Substitutions in a nanobody against a DUF2914 domain-containing protein

Our target was a DUF2914 domain-containing protein from unclassified Elusimicrobiota: MKMIAMLIGLSLGVAAWAQAPADPMKTGSAVTTVKVERMVAATGVKDREPVGEAATFDAGLFRVYCWSLVRAESVPAAIKHAWHLDGKKVSEIPLAINYARTRTWSSKAVRAGNWKVSAVTEAGEVLSSVSFTVTAAPAQ

Our starting binder was this nanobody, numbered sequentially along its chain: QVQLVESGGGLVQPRGSLRLSCAASGFISSIQSISWYRQAPGKEREMVSTIHLDDDDTNYSDSVKGRFTISRDNAKNTVYLHMNSLKPEDTAVYYCNADTNDGDPWGQGTQVTVSS

Structure prediction before any mutation:
């Protein structure tokens, strides 16, 4: 079986008490093709669909969701949502792709600024991005 | 799949303290947040507190702010609800719930009873 991966006996659960659910018994042969059909910023997710899609959010909104519809030629696969604030990466959130068409999302507490979320492969390829602005509360 | 097991409930006197535990197992990398809910007899289940695992952002219902604290232990894959200044109104079954992309599993609940 494929390499690597095979982190047999090394599943420590230490990386922010999360570990990917994927089975990494890969042989190092084929790379799964993954594409993003739709990617949006939103105020929430309900019934696996985005709600309150927008490109601008009020500073009173404390958390923004990034929702994506991902298509994979074979599963399991994985992507990450890479969150940037004013050009600086602040987080990478791994997302399992367990279906040929998978609805998946992440969220973060936000503050005023220019945000961008990129869907990236495990190898770092940018598949899609969405940008949004969080407006500062007026100085009073 | 993700499994959640609550523990730490019990009988406590008013103004007492308890610590509830929510232990997660299975595909825990899929968990984005853990929430505590409670349900008193004859009432709807209500949110108590949430912790988001990627940024440690926390939220509390107004009824528990200042008395309850949610925290986590990364090494044990466990989320805690530290309950202080307990009141009879806090009597309920407490449930933990995980928000994942593949479902929102619940634990089976743990009873907290605050005697008057």
């Amino acid at each position: 079986m494929k390499m690597i991966a095979m982190l047999i006996g090394l599943s420590l659960g230490v990386a922010a008490w999360a570990q990917a659910p994927a089975d990494p018994m890969k042989t190092g042969s084929a790379v799964t093709t993954v594409k993003v059909e739709r990617m949006v910023a939103a105020t929430g997710v309900k019934d696996r669909e985005p709600v309150g899609e927008a490109a601008t959010f009020d500073a009173g909104l404390f958390r923004v969701y990034c929702w994506s519809l991902v298509r994979a030629e074979s599963v399991p696969a994985a992507i990450k949502h890479a969150w940037h604030l004013d050009g600086k990466k602040v987080s990478e959130i791994p997302l399992a792709i367990n279906y040929a068409r998978t609805r998946t999302w992440s969220s973060k507490a936000v503050r005023a600024g220019n945000w961008k979320v990129s869907a990236v492969t495990e190898a770092g390829e940018v598949l899609s991005s969405v940008s949004f602005t969080v407006t500062a509360a007026p100085a009073q | 799949q993700v499994q959640l097991v609550e523990s730490g409930g019990g009988l406590v006197q008013p103004r007492g303290s308890l610590r509830l535990s929510c232990a997660a197992s299975g595909f825990i990398s899929s968990i984005q947040s853990i929430s505590w809910y409670r349900q008193a007899p004859g009432k709807e289940r209500e949110m108590v507190s949430t912790i988001h695992l990627d940024d440690d952002d926390t939220n509390y219902s107004d009824s528990v702010k200042g008395r309850f604290t949610i925290s986590r232990d990364n090494a044990k894959n466990t989320v805690y609800l530290h309950m202080n200044s307990l009141k009879p109104e806090d009597t309920a079954v407490y449930y933990c719930n995980a928000d994942t992309n593949d479902g929102d599993p619940w634990g089976q609940g743990t009873q907290v009873t605050v005697s008057s």

All the structures and binding outcomes here were computed rather than measured.

The first design changed the binder's F to N at position 27, in CDR1, and H to Y at position 52, in CDR2. It was predicted to bind worse than the starting nanobody, our baseline. F27 had made no steady contact, but H52 had hydrogen bonded to target R63 and rested against it. The variant had no reliable pose, so neither substitution could be singled out.

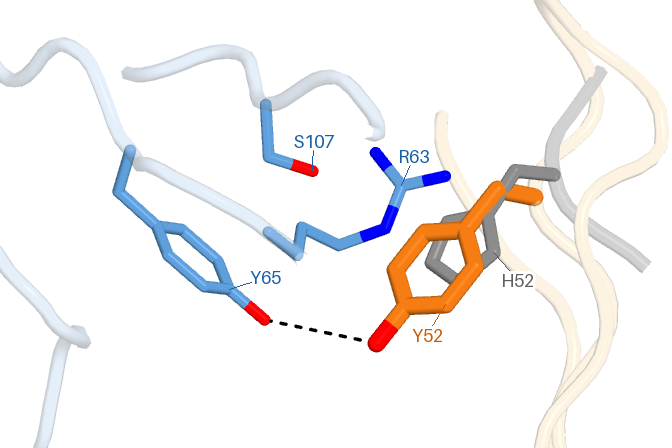
H to Y at position 52, with the old side chain gray, the new one orange, and target R63, Y65 and S107 blue. Throughout, dashed lines are the polar contacts of just the one model drawn; the text goes by what most predictions agree on, which may be fewer bonds.

Next came Q to S at position 32 and L to F at position 53, and modelled binding moved downward. Binder Q32 had hydrogen bonded to the backbone of target W105, while binder L53 had leaned on target W17. Serine may have been too short to reach that backbone, though the new pose was too uncertain to tell.

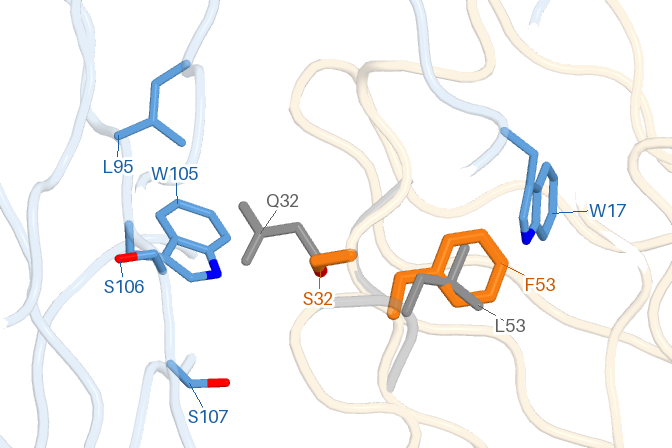
Q to S at position 32 and L to F at position 53, laid onto the baseline pose, with target W17 and W105.

Three substitutions together, S to R at position 29, D to Q at position 55 and D to W at position 57, weakened predicted binding. Both CDR2 aspartates had formed salt bridges with target R63, and D55 another with target K108. No dependable pose emerged, but removing negative charge opposite this basic patch was a plausible cost.

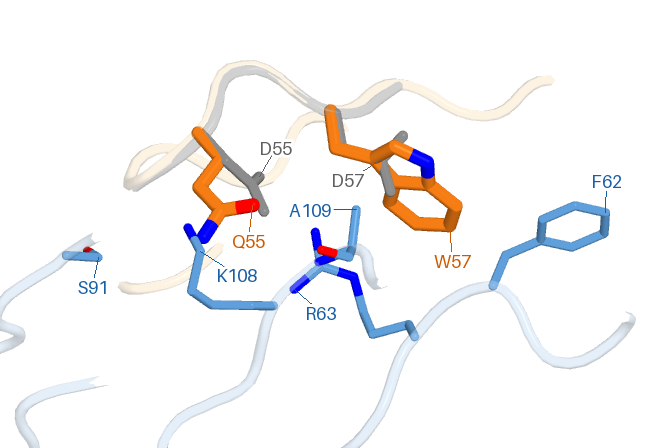
D to Q at position 55 and D to W at position 57, on the baseline pose, with target R63, K108 and A109.

For this binder, G to N at position 26, H to Y at position 52 and D to N at position 54 were together about neutral in the prediction. Y52 still lay against target R63 but lacked histidine's hydrogen bond. N54 traded a salt bridge with target K108 for hydrogen bonds to target R63 and the backbone of target S107, while position 26 stayed unengaged. Gains and losses may have cancelled, and the baseline stood.

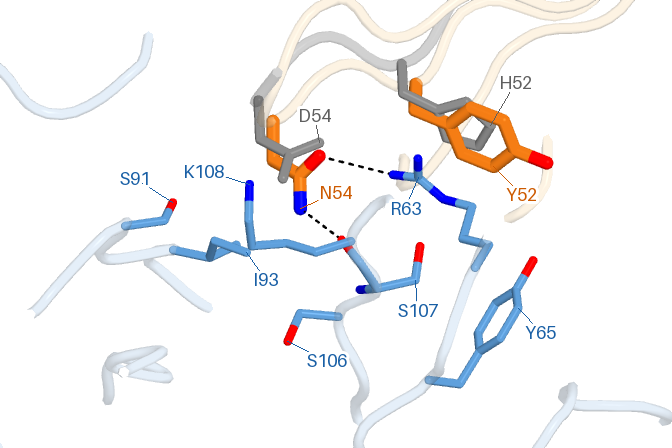
H to Y at position 52 and D to N at position 54, with target R63, S107 and K108.

The design with H to Q at position 52 and N to V at position 101 was expected to bind worse. In CDR3, N101 had hydrogen bonded to target T104 and the backbone of target W105, and through its own backbone to target R48. Valine's side chain cannot hydrogen bond, which may have mattered, but the variant could not be placed reliably.

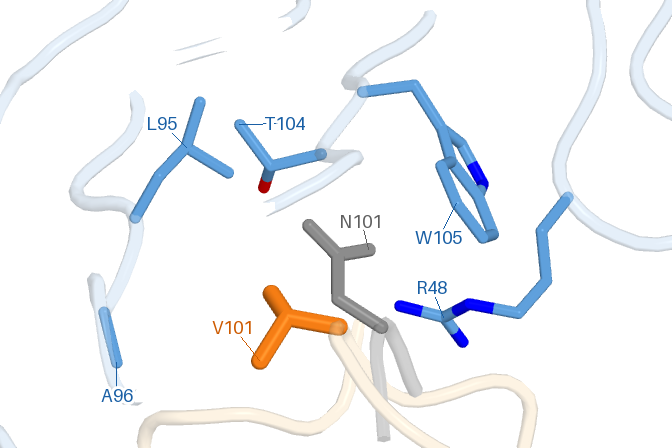
N to V at position 101, on the baseline pose, with target R48, T104 and W105.

After D to R at position 54 and N to G at position 101, computed binding fell sharply. With no trustworthy pose, the old contacts were our only guide. Arginine would have put a positive charge where D54 had paired with target K108, and glycine removed the side chain that had met target T104 and W105.

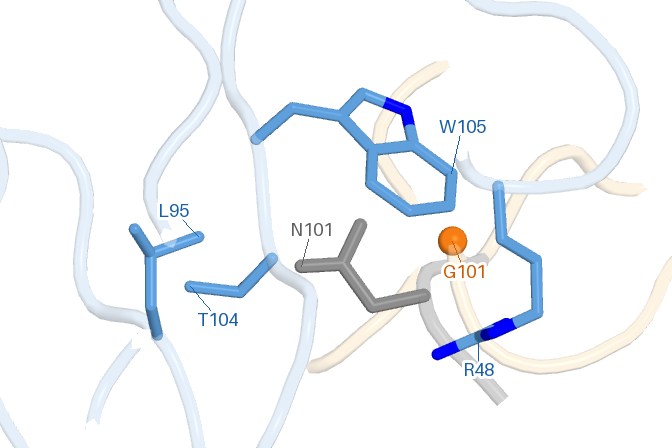
N to G at position 101, on the baseline pose, with target R48, T104 and W105.

Combining G to N at position 26, S to F at position 29 and D to N at position 54 strengthened predicted binding, and all three entered the baseline. In a shifted pose, F29 grazed target P94, L95 and A96, and binder Q32 settled against target W105. N54 stayed on target I93 and hydrogen bonded to the backbone of target S107, while N26 made no steady contact. The gains apparently outweighed losing both salt bridges to target K108, though no single substitution could take the credit.

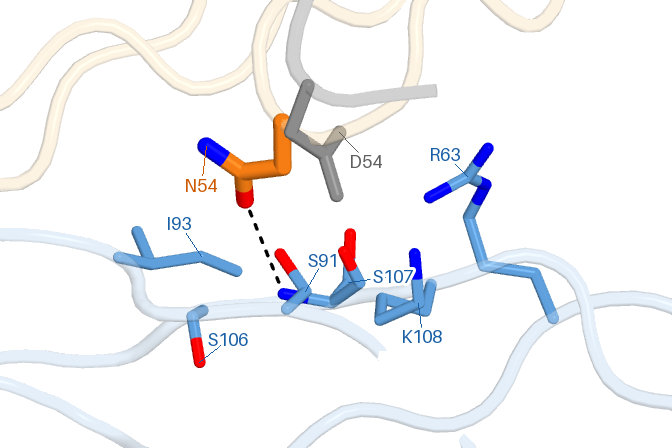
D to N at position 54, with target I93, S107 and K108.

On that baseline, I to L at position 28, D to G at position 55 and D to R at position 57 greatly hindered modelled binding. I28 had only brushed target A96, but both aspartates had paired with target R63. The pose was unresolved; losing those pairs and bringing in a like charge probably hurt.

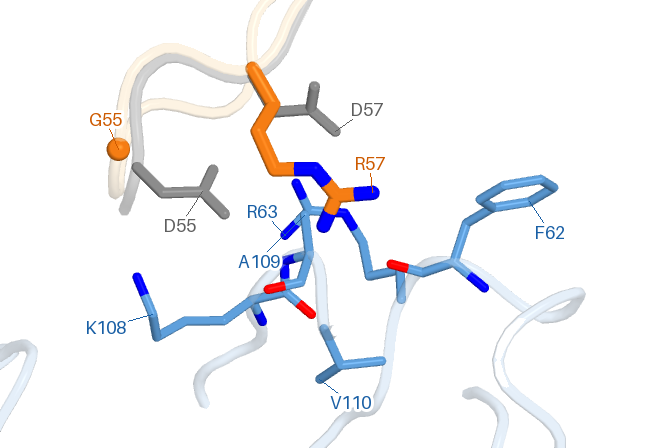
D to G at position 55 and D to R at position 57, on the baseline pose, with target R63, K108 and A109.

A design carrying Q to S at position 32, N to R at position 54 and N to A at position 101 was predicted to bind far worse. All three original residues had hydrogen bonded to the backbone of one target strand, at W105 or S107. Removing their amides together may have released that strand, and no convincing pose remained.

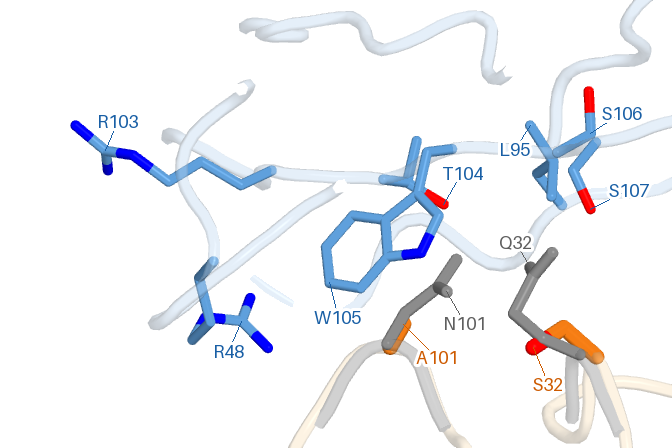
Q to S at position 32 and N to A at position 101, on the baseline pose, with target T104, W105 and S107.

With H to Y at position 52 and D to G at position 99, modelled binding moved sharply upward, and both were carried forward. Y52 rested on target R63 as histidine had, and position 99 made no steady contact before or after. The pose shifted, however, letting binder N54 hydrogen bond to target R63 and binder D55 regain its salt bridge with target K108. The benefit may have been indirect, perhaps through a more flexible CDR3, since the substituted residues' own contacts did not explain it.

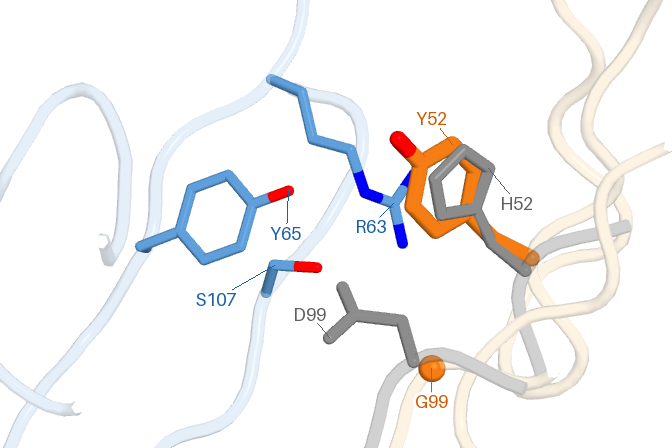
H to Y at position 52 and D to G at position 99, with target R63, Y65 and S107.

Changing Y to W at position 52 and N to M at position 101 greatly weakened predicted binding. W52 still lay on target R63. M101 fitted against target T104 and W105 but lost asparagine's hydrogen bonds to them, and binder D102 lost its bond to target Y99 as the pose moved. Filling the space seemed not to be enough.

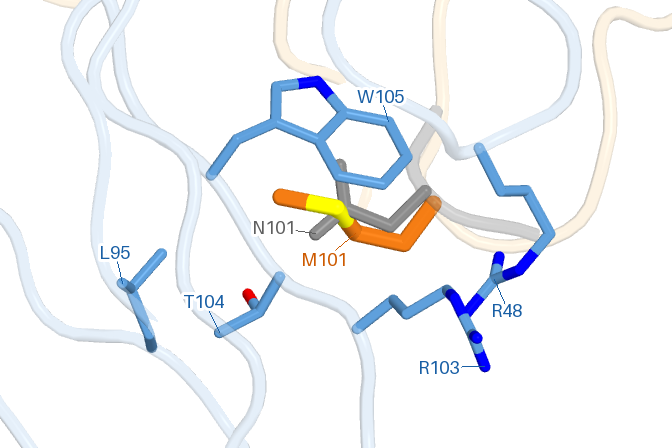
N to M at position 101, with the old binder laid onto the new pose beside target R48, T104 and W105.

The pairing of I to E at position 28 with N to L at position 101 severely hindered computed binding. Position 28 gave up contact with target M3 and only skimmed target N98. Leucine, like methionine, kept the nonpolar contacts and its backbone bond to target R48, but the same hydrogen bonds disappeared, again suggesting a need for a polar side chain.

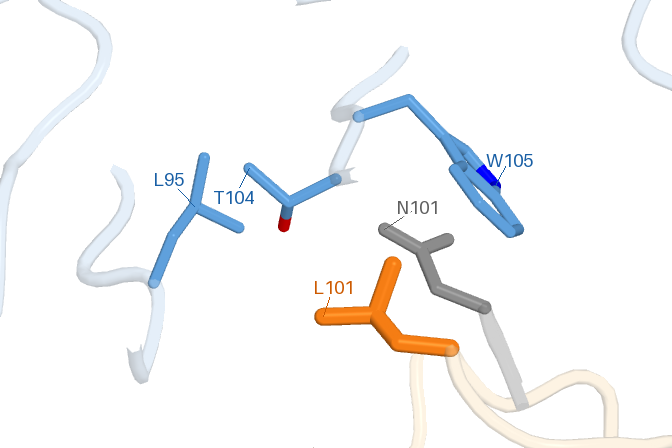
N to L at position 101, with the old binder on the new pose beside target L95, T104 and W105.

The design with F to Y at position 29, T to W at position 100 and N to Q at position 101 was expected to bind far worse. W100 pressed against target W105, Y29 grazed target A96 and N98, and Q101 found no steady partner. The shifted CDR2 also lost a hydrogen bond to target R63 and its salt bridge with target K108. The bulky tryptophan may have displaced the loops.

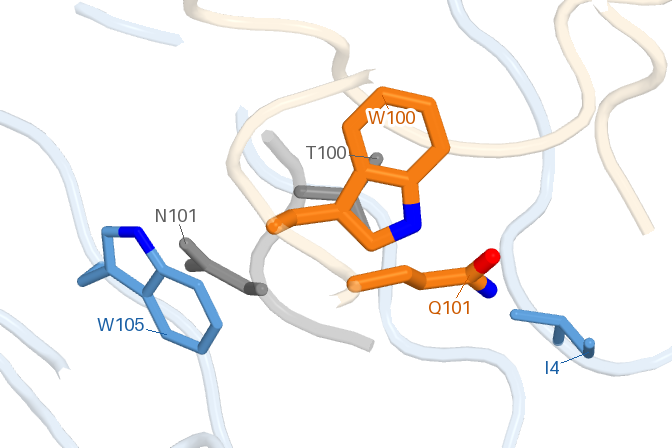
T to W at position 100 and N to Q at position 101, with the old binder on the new pose beside target I4 and W105.

Following D to S at position 55 and D to Q at position 102, predicted binding dropped steeply. D55 had bridged target R63 and K108 and bonded to the backbone of target A109, while binder D102 had hydrogen bonded to target Y99. No credible pose was found, but the lost charge at position 55 was again a suspect.

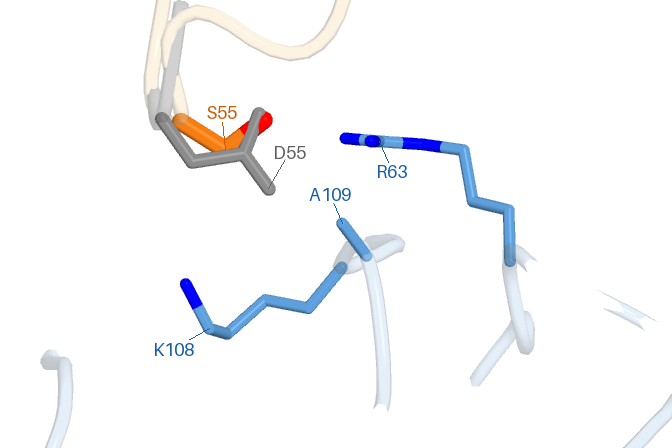
D to S at position 55, on the baseline pose, with target R63, K108 and A109.

Substituting Q to Y at position 32 and N to R at position 54 greatly weakened modelled binding. Two amides that had bonded to the target backbone, at W105 and S107, gave way to larger side chains. Crowding, or repulsion from target R63, was possible, although the pose remained uncertain.

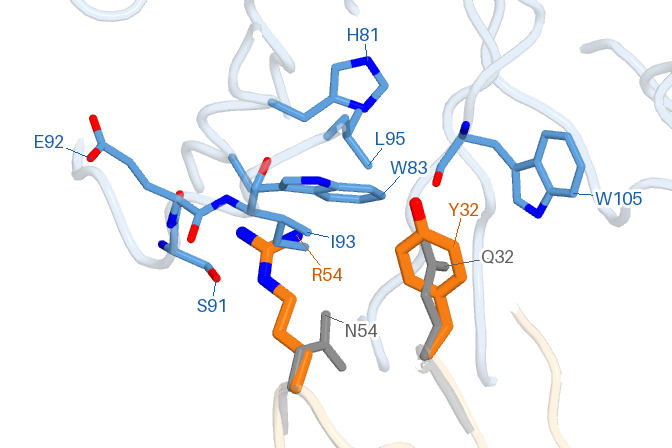
Q to Y at position 32 and N to R at position 54, on the baseline pose, with target I93, L95 and W105.

Together, F to I at position 27, Y to G at position 52 and N to Q at position 101 were roughly neutral for predicted binding, and were not kept. I27 made no steady contact, and the shifted CDR2 lost much of its hold on target R63. This time, though, Q101 lay on target L95 and A96 and hydrogen bonded to the latter's backbone, while its own backbone bonded to target T104 and W105. Binder M47 and T50 also reached target F62, and T50 bonded to target R63, so the new contacts may have offset the losses.

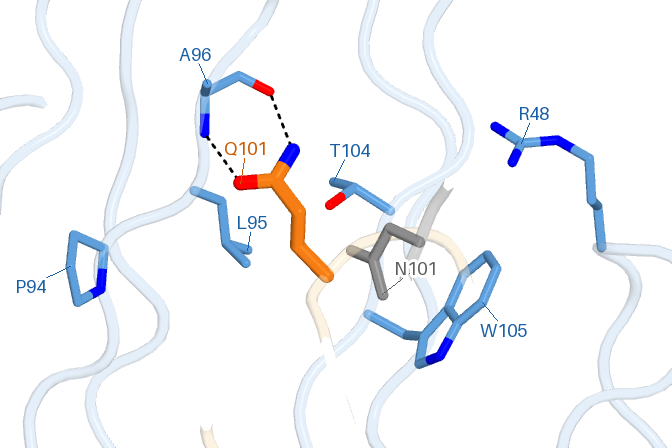
N to Q at position 101, with target L95, A96, T104 and W105.

The design with I to Y at position 28 and S to Y at position 30 was predicted to bind better, and became the baseline. Y28 lost isoleucine's contact with target M3, but Y30 covered target P94, L95 and A96, where serine had had no steady partner. As the pose adjusted, binder F29 met target P94 and binder D102 gained contacts with target N98 and Y99, although binder N54 lost its bond to target R63. An aromatic ring on that nonpolar stretch was a likely contributor, but the tyrosines were not tested separately.

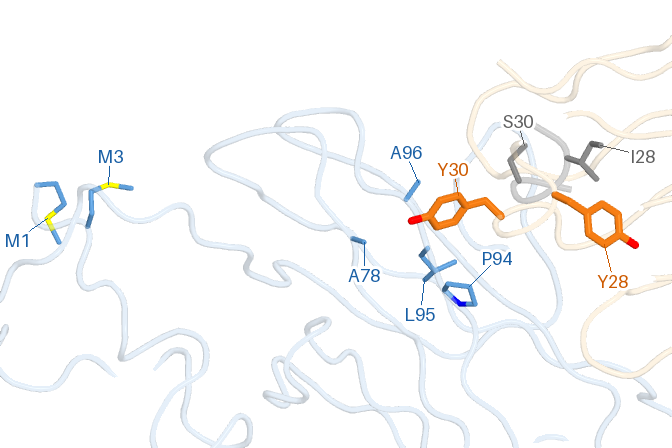
I to Y at position 28 and S to Y at position 30, with target M3, P94, L95 and A96.

After Y to H at position 52 and N to V at position 54, computed binding moved downward. H52 still rested on target R63, and V54 on target I93, but the hydrogen bond to the backbone of target S107 was gone. That loss could explain the decline, though the change at position 52 may have contributed.

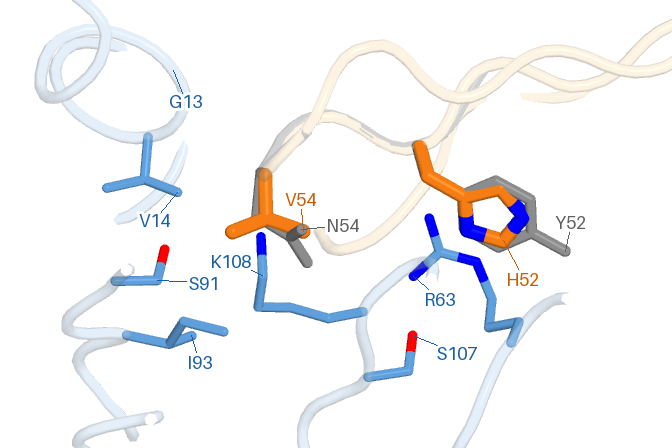
Y to H at position 52 and N to V at position 54, with the old binder on the new pose beside target R63, I93 and S107.

The best design overall therefore carried N26, Y28, F29, Y30, Y52, N54 and G99. It had a confidently modelled interface and was predicted to bind far better than the start: QVQLVESGGGLVQPRGSLRLSCAASNFYFYIQSISWYRQAPGKEREMVSTIYLNDDDTNYSDSVKGRFTISRDNAKNTVYLHMNSLKPEDTAVYYCNAGTNDGDPWGQGTQVTVSS

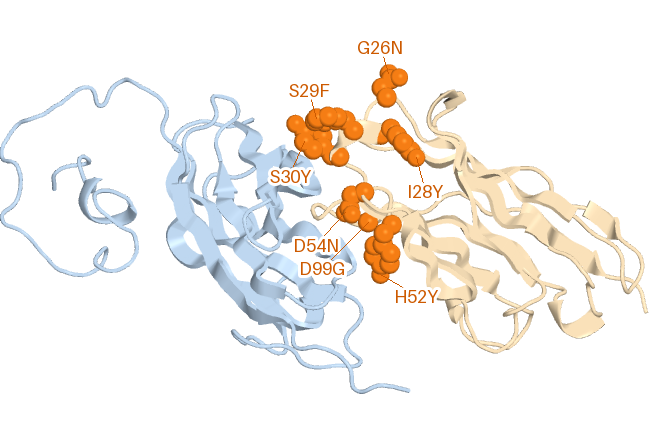
The final complex, with the target pale blue, the binder pale orange, and side chains that differ from the start as orange spheres.

So what did this target want from a binder? The predictions favored aspartates at binder positions 55 and 57, facing the basic patch of target R63 and K108, with tyrosine at binder position 52 alongside. They favored amides at binder positions 32, 54 and 101 for bonding to the target backbone at W105 and S107, and aromatic rings at binder positions 29 and 30 over the target's P94 to A96 stretch. Binder D102 supplied hydrogen bonds to target N98 and Y99.

The predictions went against designs that removed the charge at position 55, put arginine at position 54, replaced Q32, or gave position 101 a tiny or nonpolar residue. Glutamine at position 101 was tolerated only in a design with a rearranged interface. Because substitutions always came in groups, each preference remained an inference, but the favored pattern was to preserve the acidic pair and the backbone hydrogen bonds while adding aromatic contact beside them.